The binder covers a mostly helical, leucine-rich surface of the DUF4351 domain-containing protein from a Myxococcales bacterium. It is a 70-residue minibinder with four helices. All structures and outcomes described here are predicted by a model, and none has been measured.

Target sequence: MLAETLGNILDERHEKGREEGLQEGEARGIAKGREEGREEGEARGIAKGREEGLLKGLQKGEARGIAKGRVEGALSSLLKLVEMKFGTIGEADKERLAQLDSDQVTRALSRILTANTLADIF

Starting binder: EDPELIVEFLNAFPSPEEMERYLADQPDGERALRELRRAVANGTPVDVSDLSPDLQLMIEILAIMMRANR

Structure prediction before any mutation:
């Protein structure tokens, strides 16, 4: 009888401690997420605005018309894919990529998805 | 063809984690991610022919990102 009553009291204290820890963790997560969301929201706000326009175009096949202003990033995008797909490349290869003109970068981007070696994109 | 779309995807999703989060919110996205992860682990093709062509392109880019991390 007494041991059972003590067990119930201890279980209630344990449950309350667990709930308070979860609530505190959730509140801290929400507050931290709101702060990080604001900082990320500034960078992501620019990217999210493009993402939402791109999303609509993806569903309707019109994404190409929405984001034409990104042409200056084409070499940067090519370099990202090259490093992701083929790993760290030598300085000679980086220099070769940096010297490509706009038409050459565009062709390399269309080839990179199926390329087996770096040479295949030139 | 799709060089401009590739640029847009990389600009909109600077990291593979962001692209995965976007895909997970799509109707068939979690299935496609599971199949992609399996395909990368097994070295097999991923089957996403039921997705739109633009989402198929996104999956192809994400496959490159995931294979780079193997």
């Amino acid at each position: 009888m007494l041991a059972e009553t003590l067990g119930n009291i201890l279980d209630e204290r344990h449950e309350k401690g667990r709930e308070e820890g979860l609530q505190e963790g959730e509140a801290r997560g929400i507050a931290k997420g709101r702060e990080e969301g604001r900082e990320e929201g500034e960078a992501r706000g620019i990217a999210k605005g493009r993402e939402e326009g791109l999303l609509k175009g993806l569903q309707k096949g019109e994404a190409r018309g929405i984001a034409k202003g990104r042409v200056e990033g084409a070499l940067s995008s090519l370099l990202k894919l090259v490093e992701m797909k083929f790993g760290t490349i030598g300085e000679a290869d980086k220099e070769r990529l940096a010297q490509l003109d706009s038409d050459q970068v565009t062709r390399a981007l269309s080839r990179i998805l199926t390329a087996n070696t770096l040479a295949d994109i030139f | 063809e799709d060089p401009e779309l590739i640029v847009e995807f990389l600009n909109a999703f600077p990291s593979p984690e962001e692209m995965e989060r976007y895909l997970a919110d799509q109707p068939d996205g979690e299935r496609a991610l599971r199949e992609l992860r399996r395909a990368v682990a097994n070295g097999t093709p991923v089957d996403v022919s039921d997705l739109s062509p633009d989402l198929q392109l996104m999956i192809e880019i994400l496959a490159i990102m995931m294979r780079a991390n193997r």

At the outset, the binder's helix 1 lays P3, I6, V7 and L10 across target A74, S77, L81, T106, L109 and L113. Its helix 4 brings I64, M65 and A68 to target M84, with I64 also reaching L81, K85 and L113. Binder F9, F13 and Y22 meet a separate stretch of the target, from E51 to L58. Each design makes a few swaps in the binder and is compared with the parent, the best design up to that point.

What happens when the starting binder takes E8→Q in helix 1, F13→M in the following loop and I61→R in helix 4?

Result: The design is predicted to bind worse, and the parent stays. Binder F13 had rested against target E51, while E8 grazed target R70 and I61 grazed target L81 and L113. The model cannot place the variant with confidence, so its contacts are unknown. A charged arginine beside two leucines is a plausible liability, though the swaps cannot be separated.

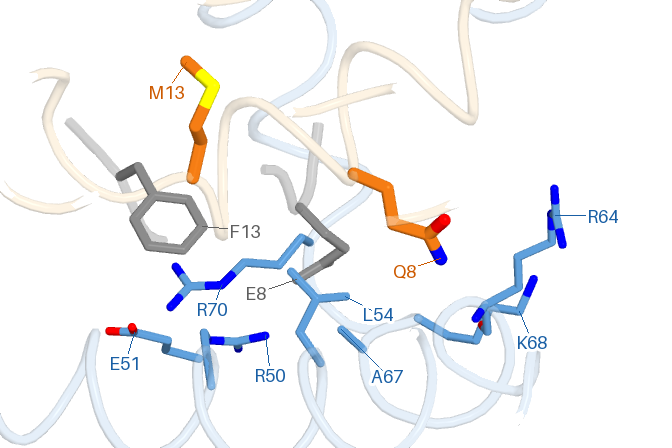
E8→Q and F13→M near target E51, L54 and R70, with old side chains in gray, new ones in orange and target residues in blue. Throughout, dashed lines are the polar contacts of just the one model drawn; the text goes by what most predictions agree on, which may be fewer bonds.

How does a design with P3→A and E8→D in helix 1 and L57→I in helix 4 fare?

Result: It is a better predicted binder and becomes the parent, carrying all three swaps forward. Binder A3 keeps proline's contacts with target T106 and L109, and I57 settles against target L113, which leucine only brushed. D8 gives up the faint contact with target R70, and as the binder repositions, its F9 leaves target L58. Closer hydrophobic packing at L113 may contribute to the gain.

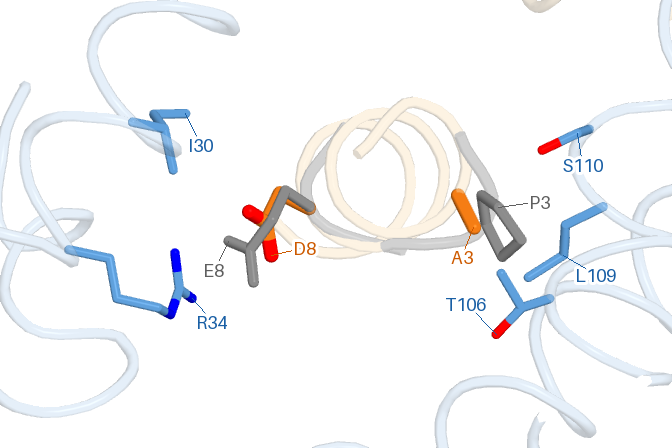
P3→A and E8→D, shown with target I30, R34, T106, L109 and S110.

What follows from A3→Y, D8→K and N11→L, all in helix 1?

Result: The swaps are predicted to weaken binding and are dropped. Binder Y3 meets the same target T106 and L109 as alanine, and position 11 stays unengaged. In an altered pose, binder K8 reaches target L6 and L58 and binder D54 reaches target L2, but binder I64 loses target L113. These outlying gains may be a poor trade for a contact within the hydrophobic patch.

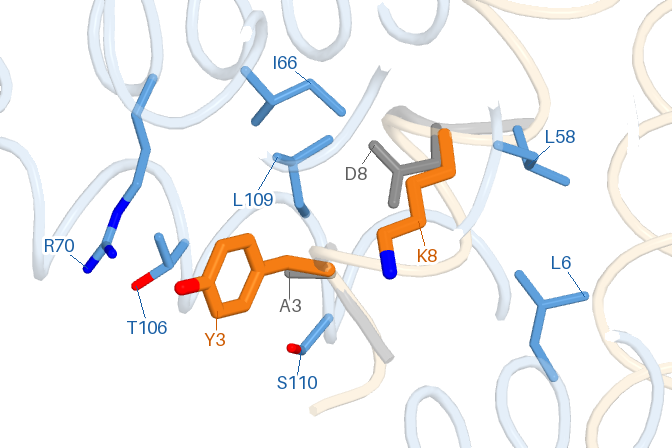
A3→Y and D8→K, shown with target L6, L58, T106 and L109.

How do E4→P and I6→L in helix 1 combine with I64→T in helix 4?

Result: This is a far poorer predicted binder, with no reliable placement on the target. In the parent, binder E4 has no lasting partner, I6 covers target L109 and L113, and I64 spans target L81, M84, K85 and L113. Threonine is smaller and more polar than isoleucine, leucine branches differently, and proline can disturb a helix. Any of these could be responsible.

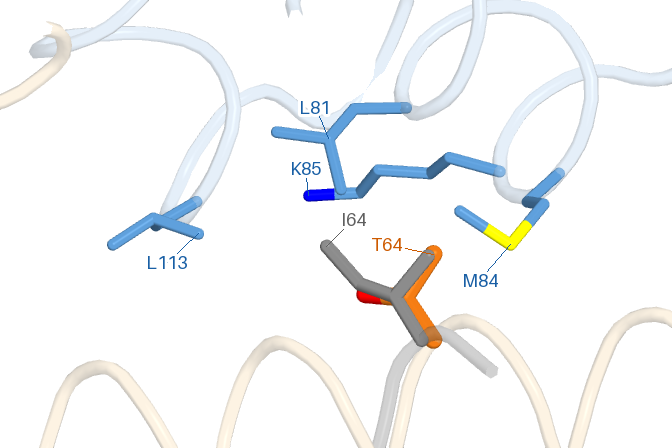
I64→T, shown with target L81, M84, K85 and L113.

What do N11→V in helix 1 and E60→K and M65→E in helix 4 do?

Result: Predicted binding is about the same, so the parent stays. Position 11 remains free of the target. Although the binder moves, its K60 still lies against target L113 and its E65 against target M84. Both new side chains have carbon stems that can touch a hydrophobic neighbor, which may explain why the changes in charge are tolerated.

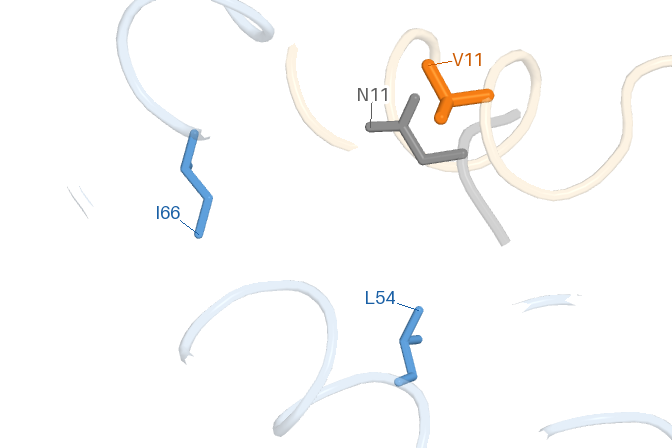
N11→V, shown with target L54 and I66.

Where do A12→Q in helix 1 and A68→S in helix 4 leave the design?

Result: It ranks about level with the parent and is not kept. The pose changes, and binder position 12 trades a glancing contact with target G53 for one with R64. Binder S68 keeps alanine's contact with target M84, suggesting that a small polar residue also fits here.

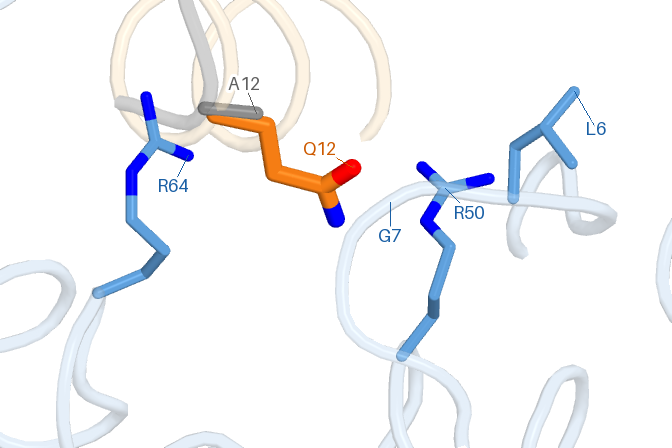
A12→Q, shown with target L6, G7, R50 and R64.

What is the effect of L5→W and I6→L in helix 1, together with M58→I in helix 4?

Result: The design is expected to be a much weaker binder, and the model finds no trustworthy pose. Of the original residues, only binder I6 holds the target, at L109 and L113. I6→L has now appeared in two large setbacks, which suggests that isoleucine's shape matters, although other swaps accompany it both times.

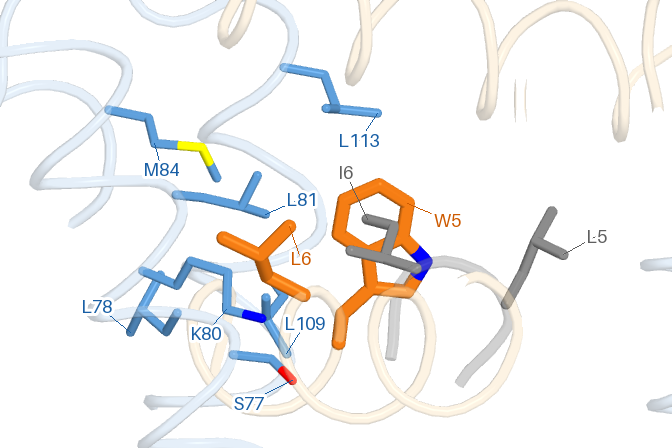
L5→W and I6→L, shown with target L81, M84, L109 and L113.

How does the binder respond to P14→S in the loop after helix 1 and E60→R in helix 4?

Result: It is predicted to bind better, and both swaps enter the parent. Position 14 has no persistent target contact before or after. With the binder reseated, its R60 keeps glutamate's contact with target L113 and extends to T114. Arginine's length may suit this target loop, but the serine could also contribute.

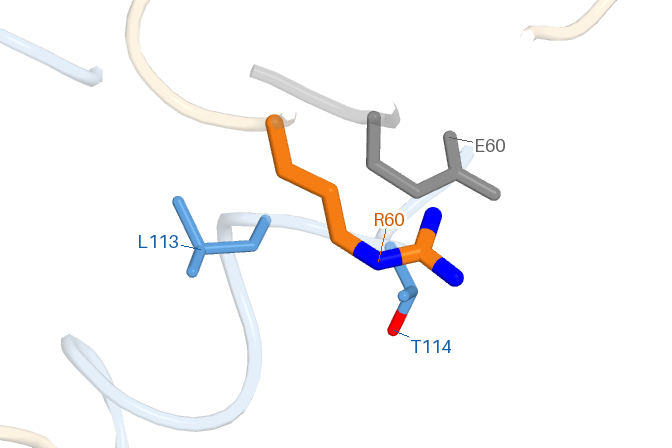
E60→R, shown with target L113 and T114.

What comes of D2→I and E4→D in helix 1, with T44→E in the loop after helix 3?

Result: The design is expected to bind about as well as the parent, which stays. Binder I2 rests on target S110, which aspartate only skimmed, and binder D4 forms a salt bridge to target R70 that E4 lacks in this comparison. Position 44 remains uninvolved. The added contacts bring no net benefit.

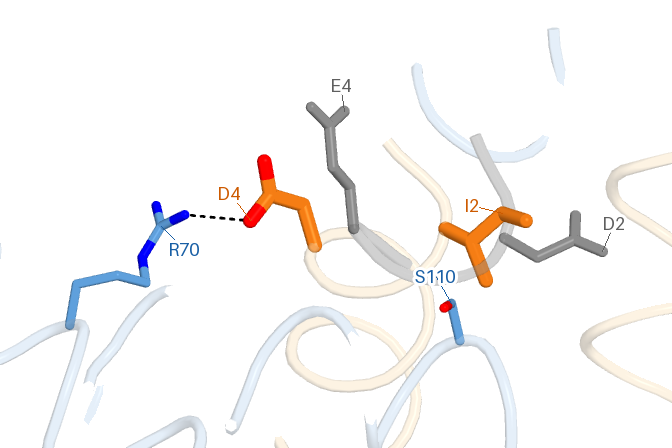
D2→I and E4→D, shown with target R70 and S110.

How does helix 1 take A3→N, L10→V and N11→S?

Result: The design ranks worse and is set aside. Binder N3 hydrogen-bonds to the backbone of target T106 but loses L109. Binder V10 keeps target S77 and L81 and adds K80, while position 11 moves from target E72 to a light touch on S77. In the new pose, binder I57 also leaves target L113. Polar gains may not repay lost packing against the target's leucines.

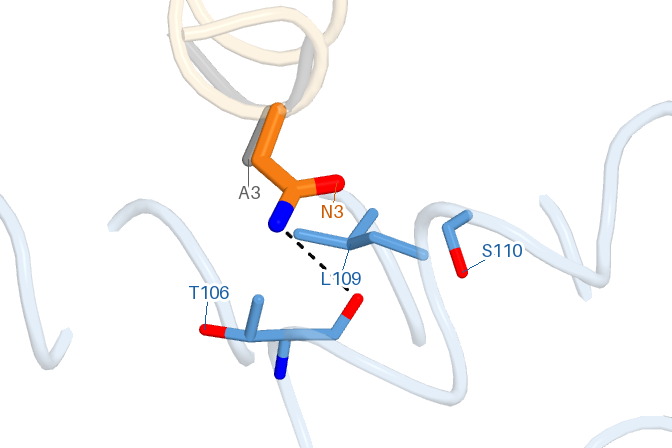
A3→N, shown with target T106, L109 and S110.

What about E1→Y at the N-terminus, S14→L in the loop after helix 1 and E18→K in helix 2?

Result: Together they are predicted to weaken binding greatly, and the variant's position on the target is uncertain. None of the three original residues holds the target consistently, so the contacts do not explain the loss.

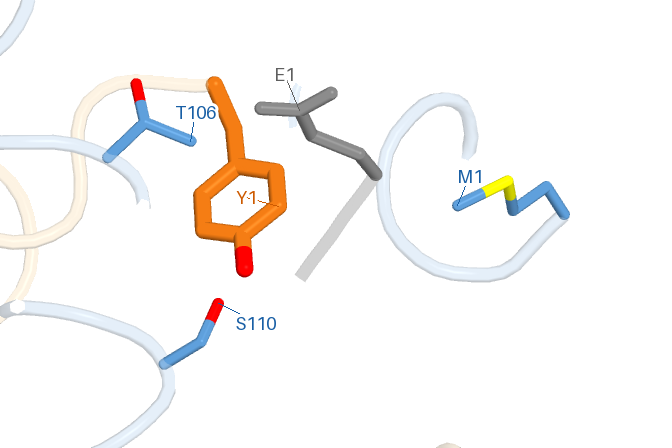
E1→Y, shown with target M1, T106 and S110.

How does L5→I in helix 1 work alongside L55→Y and A68→W in helix 4?

Result: The design is a poorer predicted binder, so the parent stands. The binder sits differently, with position 5 losing target A3, position 55 losing its slight touch on target L2, and position 68 losing target M84. Alanine and serine both keep that last contact, so tryptophan may be too bulky for the spot.

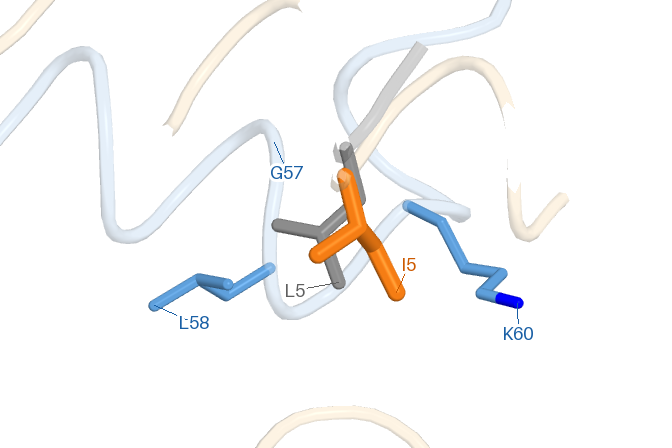
L5→I, shown with target G57, L58 and K60.

What happens with N11→I and A12→G in helix 1 and S14→Q just beyond it?

Result: Binding is predicted to be worse, and none of the swaps is kept. In a changed pose, binder position 11 leaves target E72, position 12 leaves target L10, and position 14 still has no partner. Glycine may also loosen the helix, though its effect is not isolated.

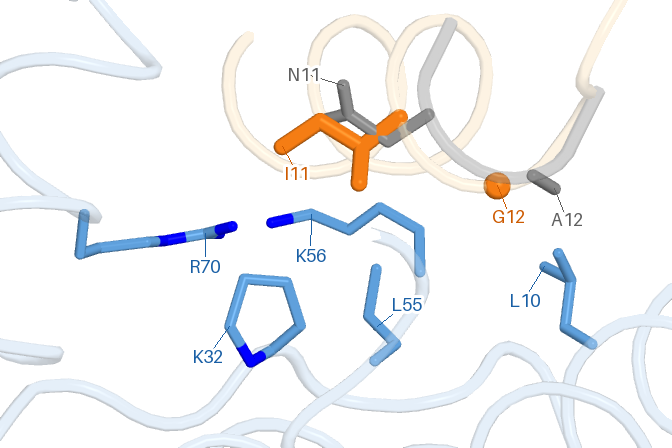
N11→I and A12→G, shown with target L10, K32, L55, K56 and R70.

How do N42→D in helix 3 and M58→K and R60→Q in helix 4 compare with the parent?

Result: Predicted binding is essentially unchanged, and the parent stays. Binder K58 gives up methionine's contacts with target L2 and L6, Q60 keeps target L113 but loses T114, and position 42 stays unengaged. As the pose adjusts, binder N11 gains a hydrogen bond to target S77. Gains and losses may cancel, and arginine does not appear essential at position 60.

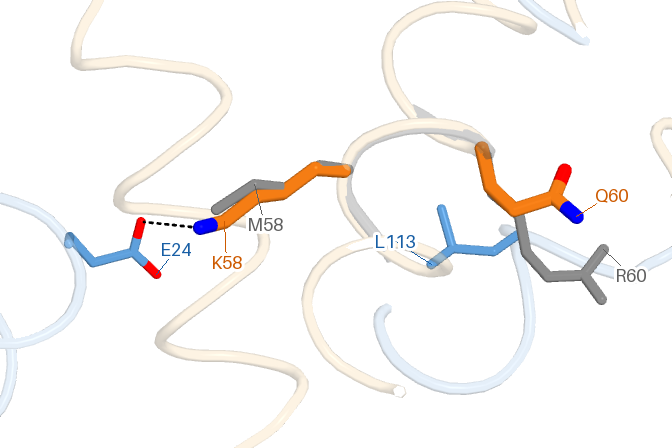
R60→Q and M58→K, shown with target E24 and L113.

What do F9→H in helix 1, Y22→K in helix 2 and M65→A in helix 4 bring?

Result: The design ranks far worse and is discarded. Binder position 9 loses target L6, position 22 loses target L6 and I9, and the short A65 hardly reaches target M84. The binder also moves, pulling its I57 from target L113 and its I64 from target L81. Since glutamate at 65 keeps M84, length may matter there, but replacing two aromatic residues could equally account for the loss.

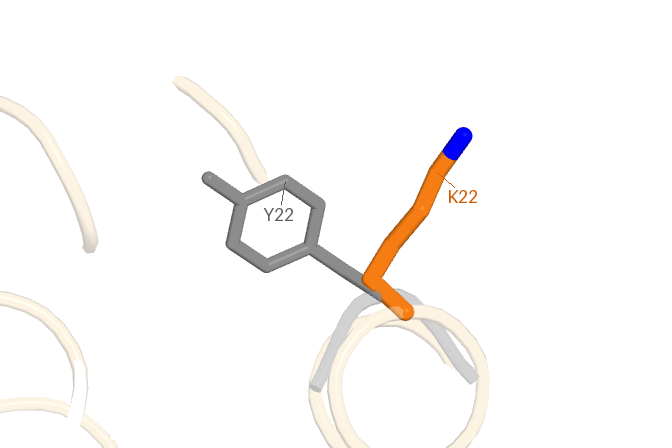
Y22→K, with no target residue near enough to be drawn.

How does A12→V in helix 1 fare with D54→G and L55→V in helix 4?

Result: It is expected to be a weaker binder, leaving the parent in place. Binder position 12 loses target L10 in the altered pose. Positions 54 and 55 both leave target L2, and binder G54 only brushes target T5. Glycine and valine generally favor helices less than the residues they replace, so the cost may lie partly in the binder's fold.

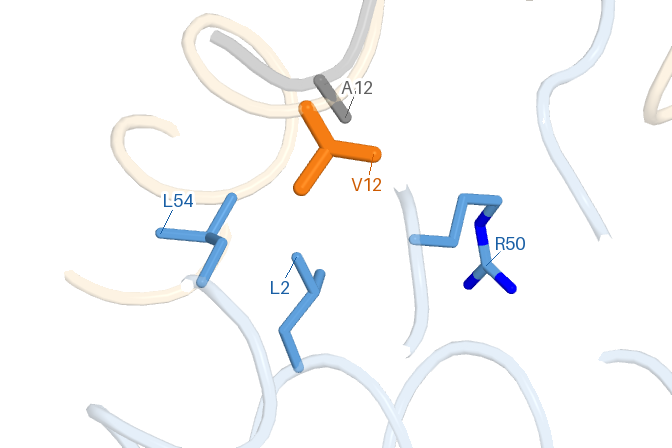
A12→V, shown with target L2, R50 and L54.

What is the outcome of E1→S at the N-terminus, D8→E in helix 1 and M58→K in helix 4?

Result: The design is predicted to bind far better and becomes the parent with all three swaps, the second of which restores the original E8. None of the new residues holds the target steadily, and position 58 again releases target L2 and L6. The binder settles differently, its L10 adding target K80 and its N11 hydrogen-bonding to target S77. The benefit may come from this seating of helix 1, yet the earlier design with K58 makes the same hydrogen bond without improving, so neither feature alone explains it.

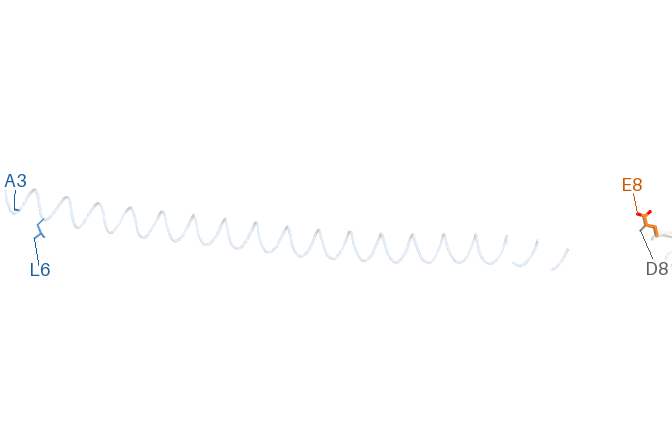
D8→E, shown with target A3 and L6.

What results from E4→D in helix 1 with E35→R and L36→A in helix 3?

Result: These swaps are predicted to strengthen binding and are all kept. In this parent, binder E4 forms a salt bridge with target R70, which D4 loses. Positions 35 and 36 have no regular target partner in either form. The contacts do not account for the gain, though they suggest that the salt bridge is dispensable.

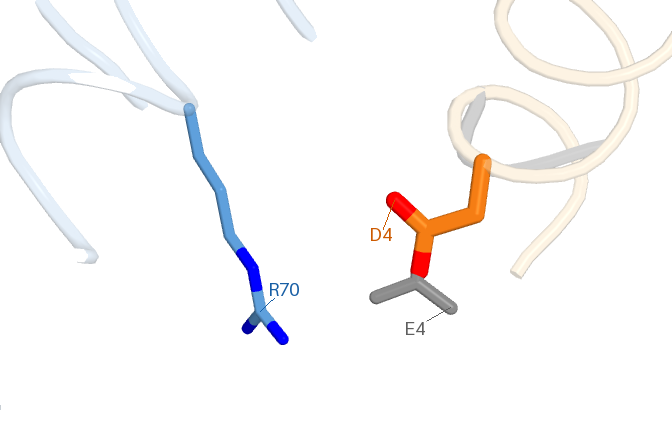
E4→D, shown with target R70.

This design is the best overall. It has a confidently modelled interface and is a far better predicted binder than the start, from which it differs by E1→S, P3→A, E4→D, P14→S, E35→R, L36→A, L57→I, M58→K and E60→R.

Final binder: SDADLIVEFLNAFSSPEEMERYLADQPDGERALRRARRAVANGTPVDVSDLSPDLQIKIRILAIMMRANR

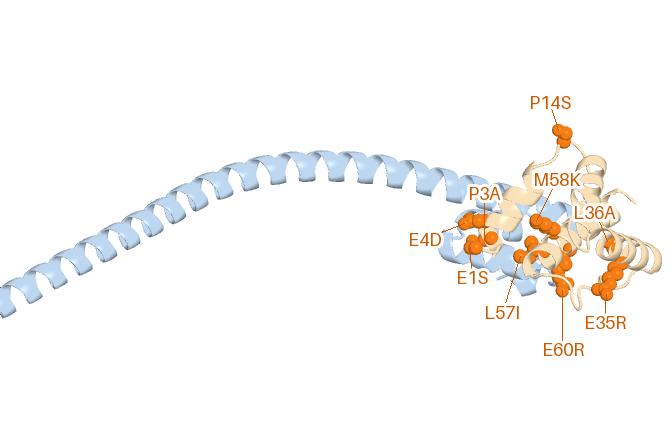
The whole final complex, with the target in pale blue, the binder in pale orange and side chains that differ from the start as orange spheres.

The predictions favor two binder helices covering the hydrophobic patch around target L81, M84, L109 and L113. On helix 1, they favor a small A3 against target T106 and L109, a branched I6 against L109 and L113, and hydrophobic V7 and L10 along A74, S77, K80 and L81. Beside these, the polar binder N11 hydrogen-bonds to target S77.

On helix 4, the favored design surrounds target L113 with I57, I61 and I64, and I64 also spans target L81, M84 and K85. Long side chains suit binder position 60, beside target L113 and T114, and position 65, beside target M84. Both tolerate charge. Position 68, also against M84, appears to need a small residue.

Because swaps come in groups, the cautions are tentative. The predictions disfavor designs with leucine at binder position 6, tyrosine or asparagine at 3, arginine at 61, threonine at 64, alanine at 65 or tryptophan at 68, as well as the one that replaces the aromatics at 9 and 22. They give little reason to pursue a salt bridge to target R70 or contacts near the target's N-terminus, especially at the expense of packing on L109 and L113.